The target was a bacterial DUF4911 domain-containing protein.

Target sequence: METLKILYRIPSQYIAYLKTTIESYDGMAVVTTVDPQAALVELKVSPGCETLIHELLDHLTIYENIPLTRIVRPGPNQP

Starting nanobody, numbered sequentially along the chain: EVQLVESGGGVVQPGGSLRLSCVASRISSRGLLMAWYRQTPGNQRDWLATIHINGITRYADSVKGRFTVSRDNAKNTVYLQMNSLRPEDTALYYCRDVLRGYWGQGTLVTVSS

Predicted starting complex, target first:
């Protein structure tokens, strides 16, 4: 299985919380800040952890009211 | 198997305090994110507080400053300290293993004079 890469926009005040929360769960995913001014982060999700990541992100958005917006990248051949 | 058992509910006067406990009978790999919710009849469950295995916490605005979530990892127990209780805090209180989706059975808190 391949690593899933998902791009999100999140207000900058929550980036540290998101990163700490996700990375406290050994091997589930890695959070990389892509552009701090544009509030963009990338999640590299380990194979088999996709459902766990979605449950966590749903909890953050639905219950904790942290606005996460998935960003769909243009086609697979981007430079 | 994993079971979540809430306890510590009861009847208390306004302004009083209660401490709820949530004990997991067995924590496998996913008791790392625990949260407290409450529900009144005819309504959806409302989130109150979250606690991570490393001690990081968040609170809903409605309870911030009055409720404190904590955990004792050696006992597989999560606590909710509720202070300055109000009649509108009357509800069935649940803990949840968020990543596994498990809910406890709930413990009833009644705040009335």
């Amino acid at each position: 299985m391949e690593t899933l890469k998902i791009l999100y926009r999140i207000p900058s005040q929550y980036i540290a919380y998101l990163k700490t929360t996700i990375e406290s769960y050994d091997g589930m995913a890695v959070v990389t800040t892509v552009d701090p001014q544009a509030a963009l982060v990338e999640l590299k999700v380990s194979p088999g952890c996709e459902t766990l990541i979605h449950e966590l992100l749903d909890h953050l958005t639905i219950y904790e009211n942290i606005p996460l917006t998935r960003i769909v990248r243009p086609g697979p051949n981007q430079p | 198997e994993v079971q979540l058992v809430e306890s510590g509910g009861g009847v208390v006067q306004p302004g009083g305090s209660l401490r709820l406990s949530c004990v997991a009978s067995r924590i496998s790999s996913r008791g790392l994110l625990m949260a407290w919710y409450r529900q009144t009849p005819g309504n959806q469950r409302d989130w109150l507080a979250t606690i991570h295995i490393n001690g990081i916490t968040r609170y809903a605005d409605s309870v911030k400053g009055r409720f404190t979530v904590s955990r004792d990892n050696a006992k597989n127990t999560v606590y909710l300290q509720m202070n300055s209780l109000r009649p509108e805090d009357t509800a069935l209180y649940y803990c949840r293993d968020v990543l596994r989706g498990y809910w406890g059975q709930g413990t009833l808190v009644t705040v009335s004079s």

All structures and binding outcomes here were predicted computationally, not measured.

Variant Leu32Ala + Leu33Phe, scored against the target, showed a predicted gain in affinity and became the running best. Both positions lie in CDR1. Leu33 had only grazed the target's Tyr25, Leu56 and His59, whereas the larger phenylalanine ring packed against all three. Ala32 gave up most of leucine's contact with target Tyr25, and the binder's framework Tyr37 gained packing on target His59. Better filling of this aromatic and aliphatic patch was the likely benefit, although the two mutations were not separated.

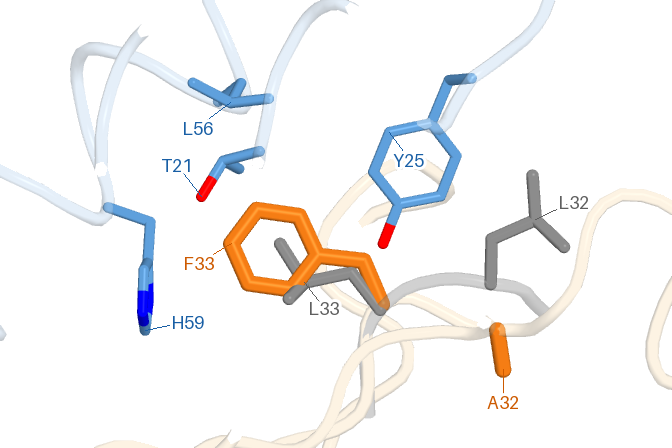
Leu33Phe and Leu32Ala beside target Thr21, Tyr25, Leu56 and His59, with old side chains gray, new ones orange and target residues blue. In every panel, a dashed line is a polar contact in that particular model; the text follows the consensus of the predictions, so the two can differ.

When Arg30Glu + Ala35Asp was applied to the running best, predicted binding fell sharply, and no reliable pose emerged. In CDR1, Arg30 had hydrogen-bonded to the backbone of target Asp26, and Ala35 had lightly touched target His59. Glutamate cannot donate that hydrogen bond, and aspartate may have been costly to bury in alanine's place.

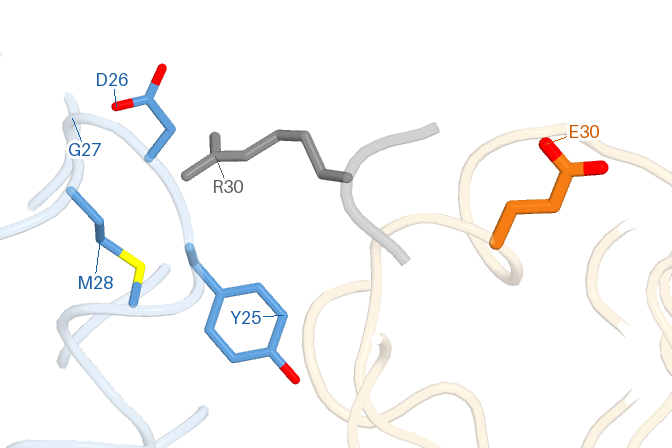
Arg30Glu laid onto the earlier design's pose, near target Tyr25, Asp26 and Met28.

Predicted binding after Thr50Val + His52Asn + Leu99Gly improved, and this variant became the running best. In CDR2, Val50 replaced threonine's hydrogen bonds to target His59 and Glu64 with packing on His59. Asn52 hydrogen-bonded to target Thr20, giving up histidine's contacts with Tyr17, Thr21 and Tyr25. In CDR3, Gly99 lost leucine's packing on target Tyr25 and Leu56 but made a backbone hydrogen bond to Tyr25, as the binder's Phe33 now also did. Smaller side chains may have let the loops settle around that tyrosine.

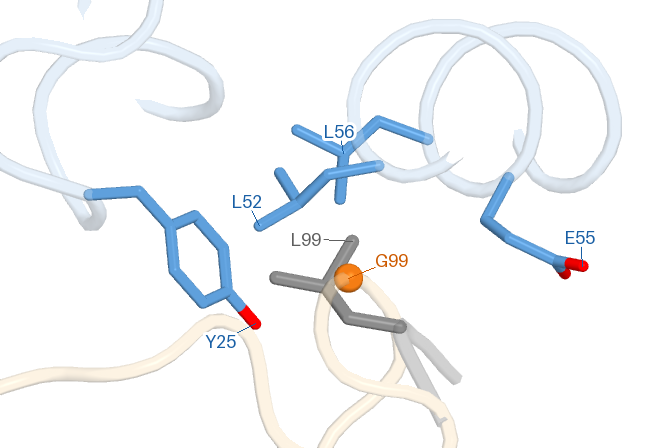
Leu99Gly beside target Tyr25, Leu52, Glu55 and Leu56.

Variant Ala32Val + Phe33Trp + Arg58Val brought a large predicted loss in affinity and could not be placed confidently on the target. Ala32 had rested on target Tyr25, and Phe33 had by now fitted among target Tyr17, Thr21, Tyr25, Leu56 and His59, so enlarging both may have crowded the site. Valine also could not reproduce the salt bridge from CDR2 Arg58 to target Glu64.

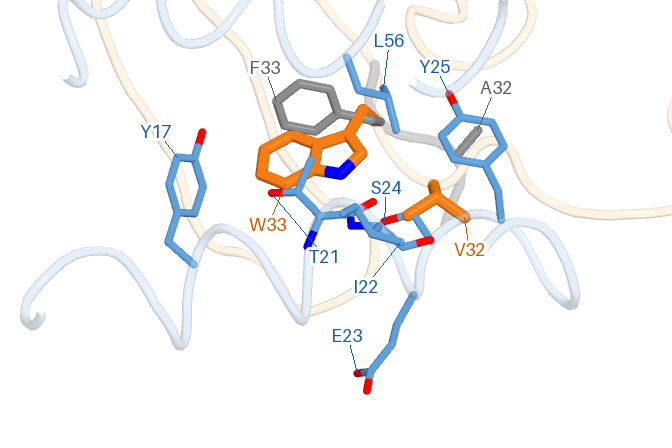
Phe33Trp and Ala32Val laid onto the earlier design's pose, near target Tyr17, Thr21, Tyr25 and Leu56.

With Val50Thr + Arg58Pro + Val98Leu applied, computed binding dropped steeply, leaving no dependable pose. Threonine had been compatible with a pose in the starting design, which made the other mutations more suspect. Proline removed Arg58's charge and its reach to target Tyr17 and Glu64, and it restricts the backbone. Leucine added bulk where CDR3 Val98 had already packed on target Leu56 and His59.

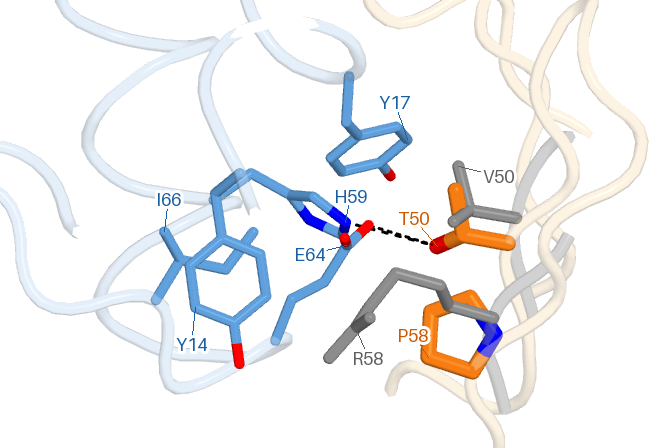
Arg58Pro and Val50Thr near target Tyr17, His59, Glu64 and Ile66.

Modelled binding after Gly31Leu + Asn54Gly + Gly99Leu was reduced. Leu99 kept the backbone hydrogen bond to target Tyr25 and packed on Tyr25, Met28, Leu52, Glu55 and Leu56. However, the binder's Arg96 lost its salt bridge to target Glu55, and its Val98 lost contact with target Leu56. Gly54 in CDR2 gave up asparagine's packing on target Thr20, while Leu31 in CDR1 made no steady contact. The extra packing at position 99 may have come at its neighbours' expense.

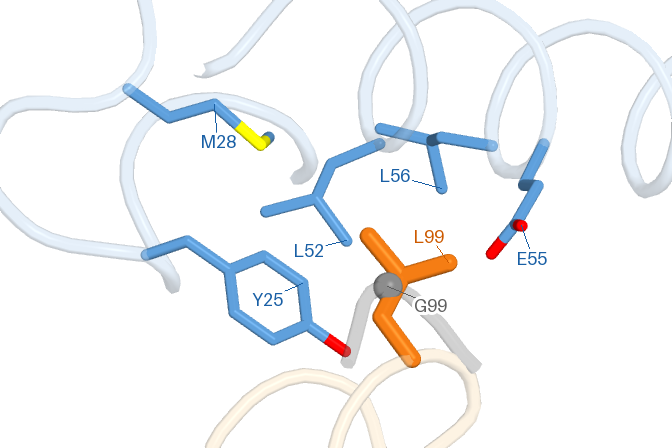
Gly99Leu beside target Tyr25, Met28, Leu52, Glu55 and Leu56.

Variant Gly31Leu + Val50Thr showed essentially no change in predicted affinity, so the running best stayed. Thr50 restored hydrogen bonds to target His59 and Glu64 in place of valine's packing, and Leu31 lost glycine's faint touch on target Ser24. The binder's Tyr37 gained contacts with target His59, while its Arg96 lost the salt bridge to target Glu55. Position 50 appeared to accept either of these similarly shaped side chains, polar or not.

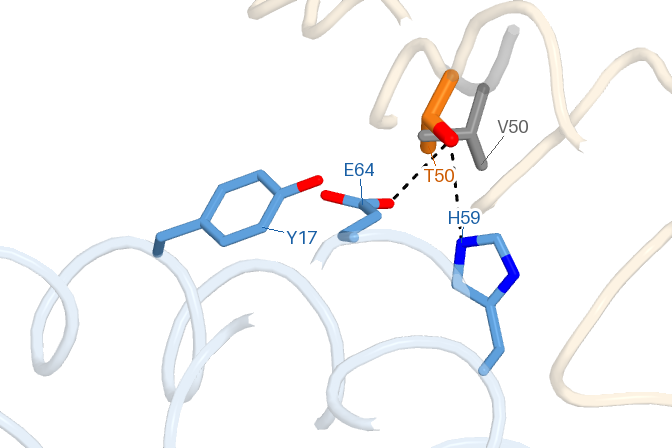
Val50Thr beside target Tyr17, His59 and Glu64.

When Phe33Tyr + Asn52Ala was applied, predicted binding went down markedly. Tyr33 hydrogen-bonded to target Glu64 and reached Leu60, but no longer packed on Tyr17. Ala52 packed on that target tyrosine instead, at the cost of asparagine's hydrogen bond to Thr20. The new hydroxyl may not have repaid the cost of leaving water, and alanine offered the target's threonine no polar partner.

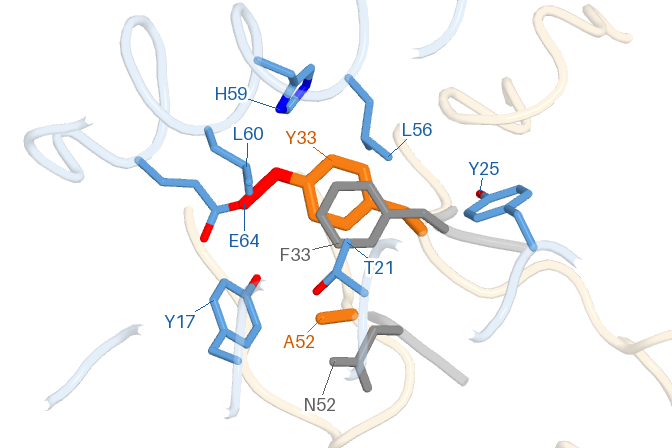
Phe33Tyr and Asn52Ala with target Tyr17, Thr21, Tyr25, His59, Leu60 and Glu64.

Computed binding after Gly31Arg + Arg58Tyr + Gly99Leu was greatly reduced, with no trustworthy pose. Gly31 had only brushed target Ser24, and Gly99 had bonded through its backbone to target Tyr25. Leucine at 99 had previously allowed a pose, so suspicion fell on the bulky, charged Arg31 or on the loss of Arg58's salt bridge to target Glu64.

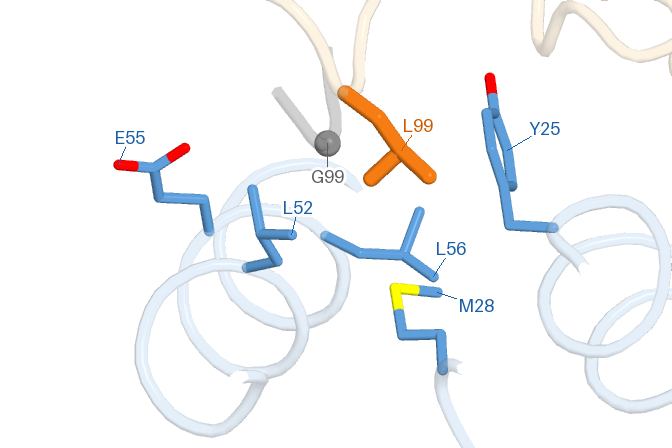
Gly99Leu near target Tyr25, Met28, Leu52 and Leu56.

Variant Ala32Gln + Gly99Ile gave a large loss in predicted affinity. Gln32 only skimmed target Ser24 and Tyr25, where alanine had packed on the tyrosine. Ile99 packed on target Tyr25, Met28, Leu52 and Leu56 but lacked glycine's backbone hydrogen bond. Next to it, the binder's Asp97 and Val98 lost packing on target Tyr25 and Leu56, respectively. Bulk on both sides of that tyrosine probably disturbed the close fit of the loops.

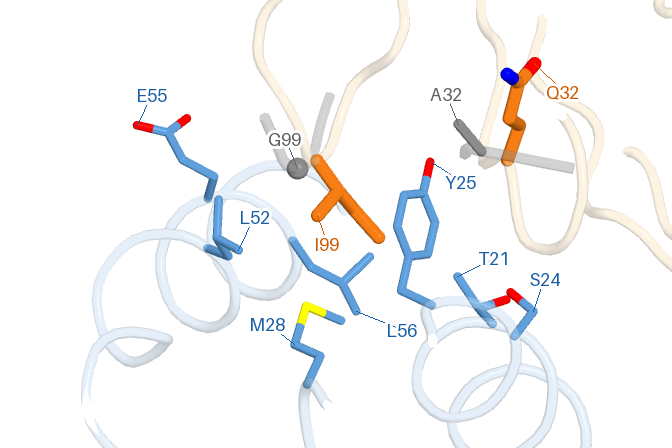
Gly99Ile and Ala32Gln around target Ser24, Tyr25, Met28, Leu52 and Leu56.

With Arg30Lys + Phe33Tyr applied, modelled binding went down. Lys30 lost what had become only a slight contact with target Ser24. Tyr33 again hydrogen-bonded to target Glu64, this time leaving both Tyr17 and Thr21, and the binder's Trp47, Val50 and Asp97 each lost a packing contact. Both Tyr33 variants thus fared worse, suggesting that the hydroxyl drew the ring away from a better position.

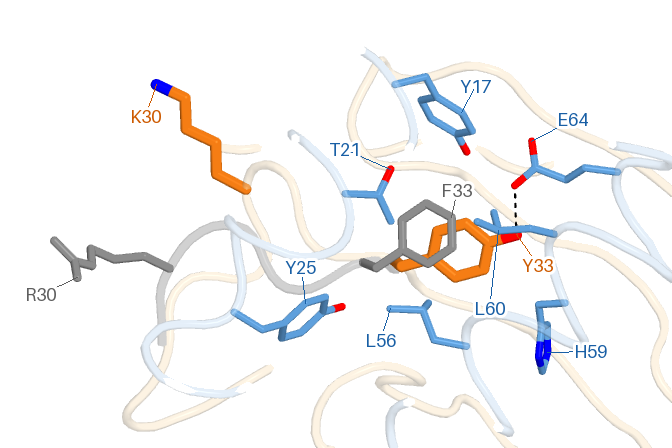
Phe33Tyr and Arg30Lys, with target Tyr17, Thr21, Tyr25, His59 and Glu64.

Predicted binding after Val50Gln + Asn52Asp was strongly reduced. Gln50 kept packing on target His59 and hydrogen-bonded to His59 and Glu64, while Asp52 switched from target Thr20 to Tyr17. The binder's Ala32, Tyr37 and Trp47 lost packing on target Tyr25, Tyr63 and His59, respectively. A longer side chain at 50 and a negative charge at 52 may have shifted the binder, costing more than the new hydrogen bonds supplied.

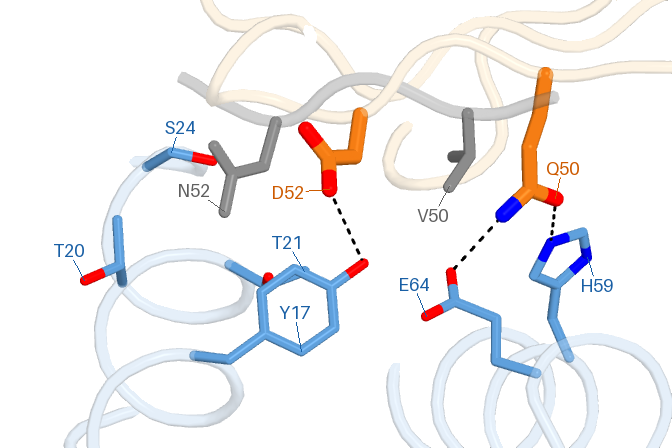
Val50Gln and Asn52Asp near target Tyr17, Thr20, Thr21, His59 and Glu64.

Variant Asn54Ser + Arg58Phe showed a large predicted loss in affinity, and its placement was uncertain. Serine shortened the side chain that had packed on target Thr20. Phenylalanine could in principle replace Arg58's packing on target Tyr17, but not its pairing with Glu64. A pose had survived even glycine at 54, so the missing arginine was the likelier cause.

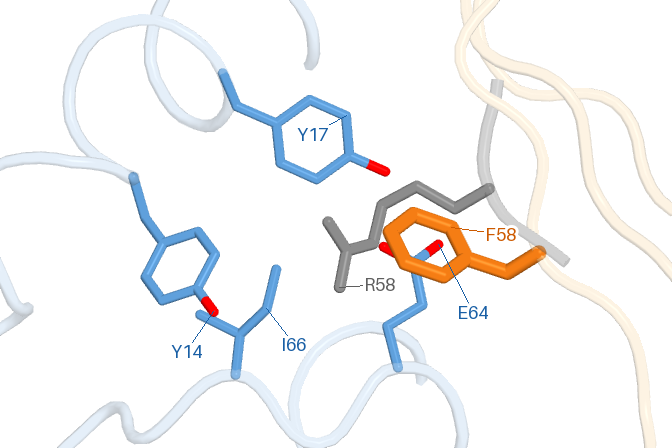
Arg58Phe near target Tyr14, Tyr17, Glu64 and Ile66.

When Asp97His + Arg100Lys was applied, computed binding fell steeply, again without a reliable pose. Both original CDR3 residues had packed on target Tyr25, and Asp97 had also hydrogen-bonded to it. Histidine changes the shape and charge of that partner, while lysine keeps arginine's charge but lacks its flat guanidinium group. Either could have loosened the hold on the tyrosine.

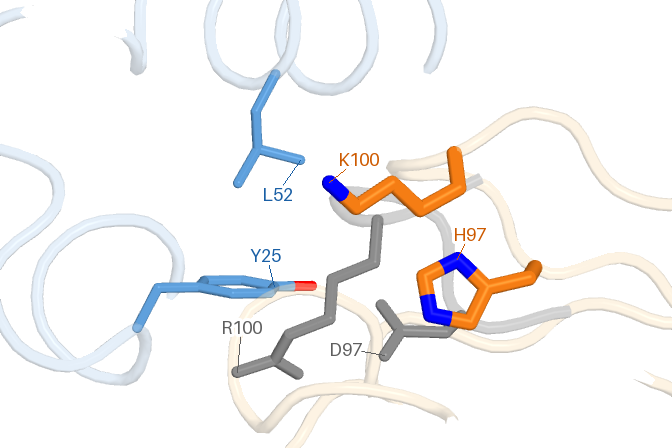
Arg100Lys and Asp97His near target Tyr25 and Leu52.

Predicted binding after Ser29Phe + Gly31Leu improved, making this the running best. Neither new CDR1 side chain touched the target steadily, and of the old residues only Gly31 had brushed it, at Ser24. Elsewhere, the binder's Asn52 gained a hydrogen bond to target Thr21. The contacts did not really explain the gain, though an indirect effect on loop shape was possible.

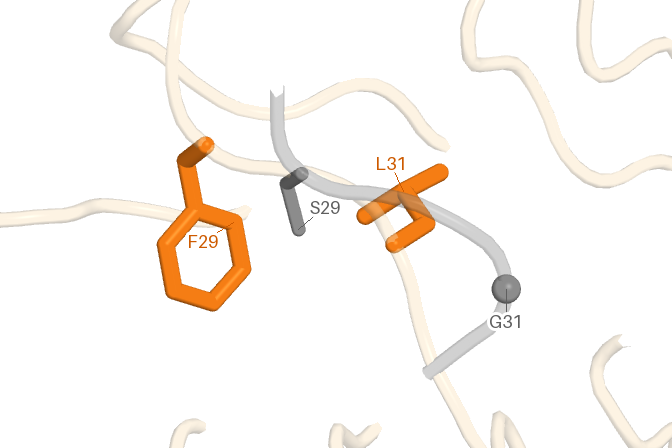
Gly31Leu and Ser29Phe, with the old binder laid onto the new pose and no target residue close enough to draw.

Variant Arg58Tyr + Arg100Asn suffered a large loss in predicted affinity and had no convincing pose. Arg58 had packed on target Tyr17 and held Glu64 by both a salt bridge and a hydrogen bond to its backbone, while Arg100 had packed on target Tyr25. Neutral tyrosine could not supply the charge, and asparagine probably lacked the reach.

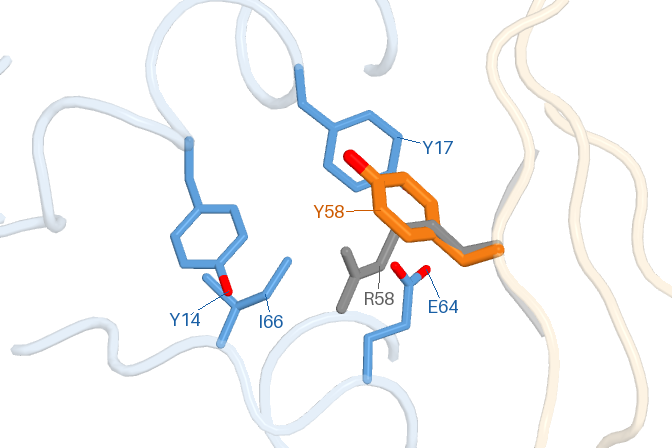
Arg58Tyr laid onto the earlier design's pose, near target Tyr14, Tyr17, Glu64 and Ile66.

With Phe33Leu + Arg100Tyr applied, modelled binding went down sharply. Leu33 kept its contacts with target Thr21 and Tyr25 but did not reach Leu56 or His59. Tyr100 extended its packing from target Tyr25 to Met28 and Leu52, yet the binder's Val50, Ile53 and Arg96 lost interactions with target His59, Ser24 and Glu55, respectively. Added contact at the edge apparently could not offset a less well filled centre.

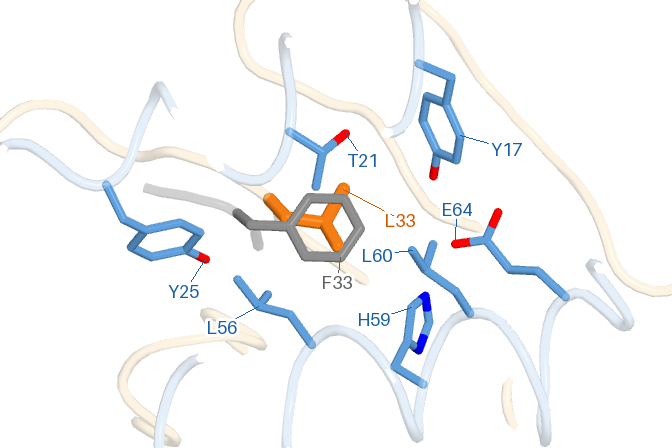
Phe33Leu among target Thr21, Tyr25, Leu56 and His59.

Computed binding after Phe33Met + Val50Ala + Ile56Pro was greatly reduced. Flexible Met33 lost the ring's contact with target Leu56, and Ala50 was too short to pack properly on target His59. In CDR2, Pro56 packed on target Thr20 where isoleucine had packed on Tyr17, and the binder's Asn52 and Ile53 lost hydrogen bonds to target Thr20 and Ser24. Thinner packing and a reshaped loop may both have contributed.

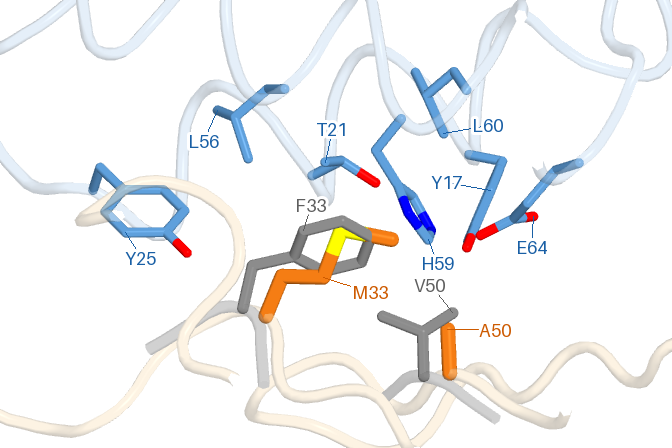
Phe33Met and Val50Ala near target Tyr17, Tyr25, Leu56, His59 and Glu64.

The best design overall carried Ser29Phe + Gly31Leu + Leu32Ala + Leu33Phe + Thr50Val + His52Asn + Leu99Gly. Its predicted binding was far better than that of the start, and its interface was modelled with confidence.

Final sequence: EVQLVESGGGVVQPGGSLRLSCVASRISFRLAFMAWYRQTPGNQRDWLAVININGITRYADSVKGRFTVSRDNAKNTVYLQMNSLRPEDTALYYCRDVGRGYWGQGTLVTVSS

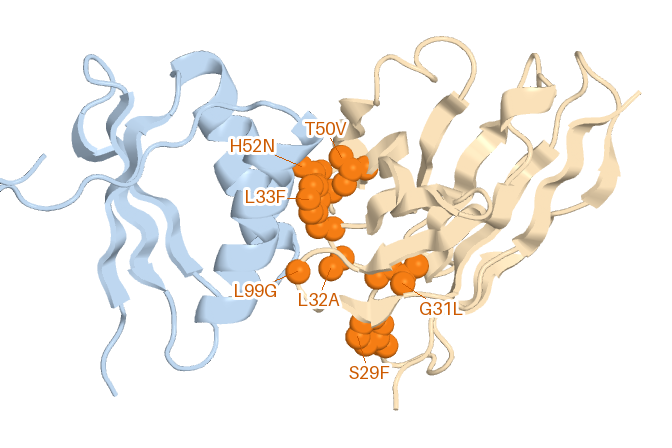
The final complex, with the target pale blue, the binder pale orange and side chains that differ from the start as orange spheres.

Because mutations came in groups, the preferences at single positions remained inferences. The predictions favored phenylalanine at binder position 33, spanning target Thr21, Tyr25, Leu56 and His59, over leucine, methionine, tyrosine or tryptophan. Around the target's loop residue Tyr25, they favored small Ala32 and Gly99, backbone hydrogen bonds from positions 33 and 99, and retention of Asp97 and Arg100. Phe29 and Leu31 helped as a pair without steadily touching the target.

Along the target's helices, the predictions favored valine or threonine at binder position 50 against His59, and neutral, polar Asn52 against Thr20 and Thr21. The binder's Val98 packed on target Leu56 and His59, and its framework Tyr37 and Trp47 covered target Tyr63. Arginine at 58, paired with target Glu64, appeared especially important, since every variant replacing it lacked a reliable pose. The changes to avoid were removing that arginine, adding bulk at 32 or 99, and introducing acidic residues at 30, 35 or 52.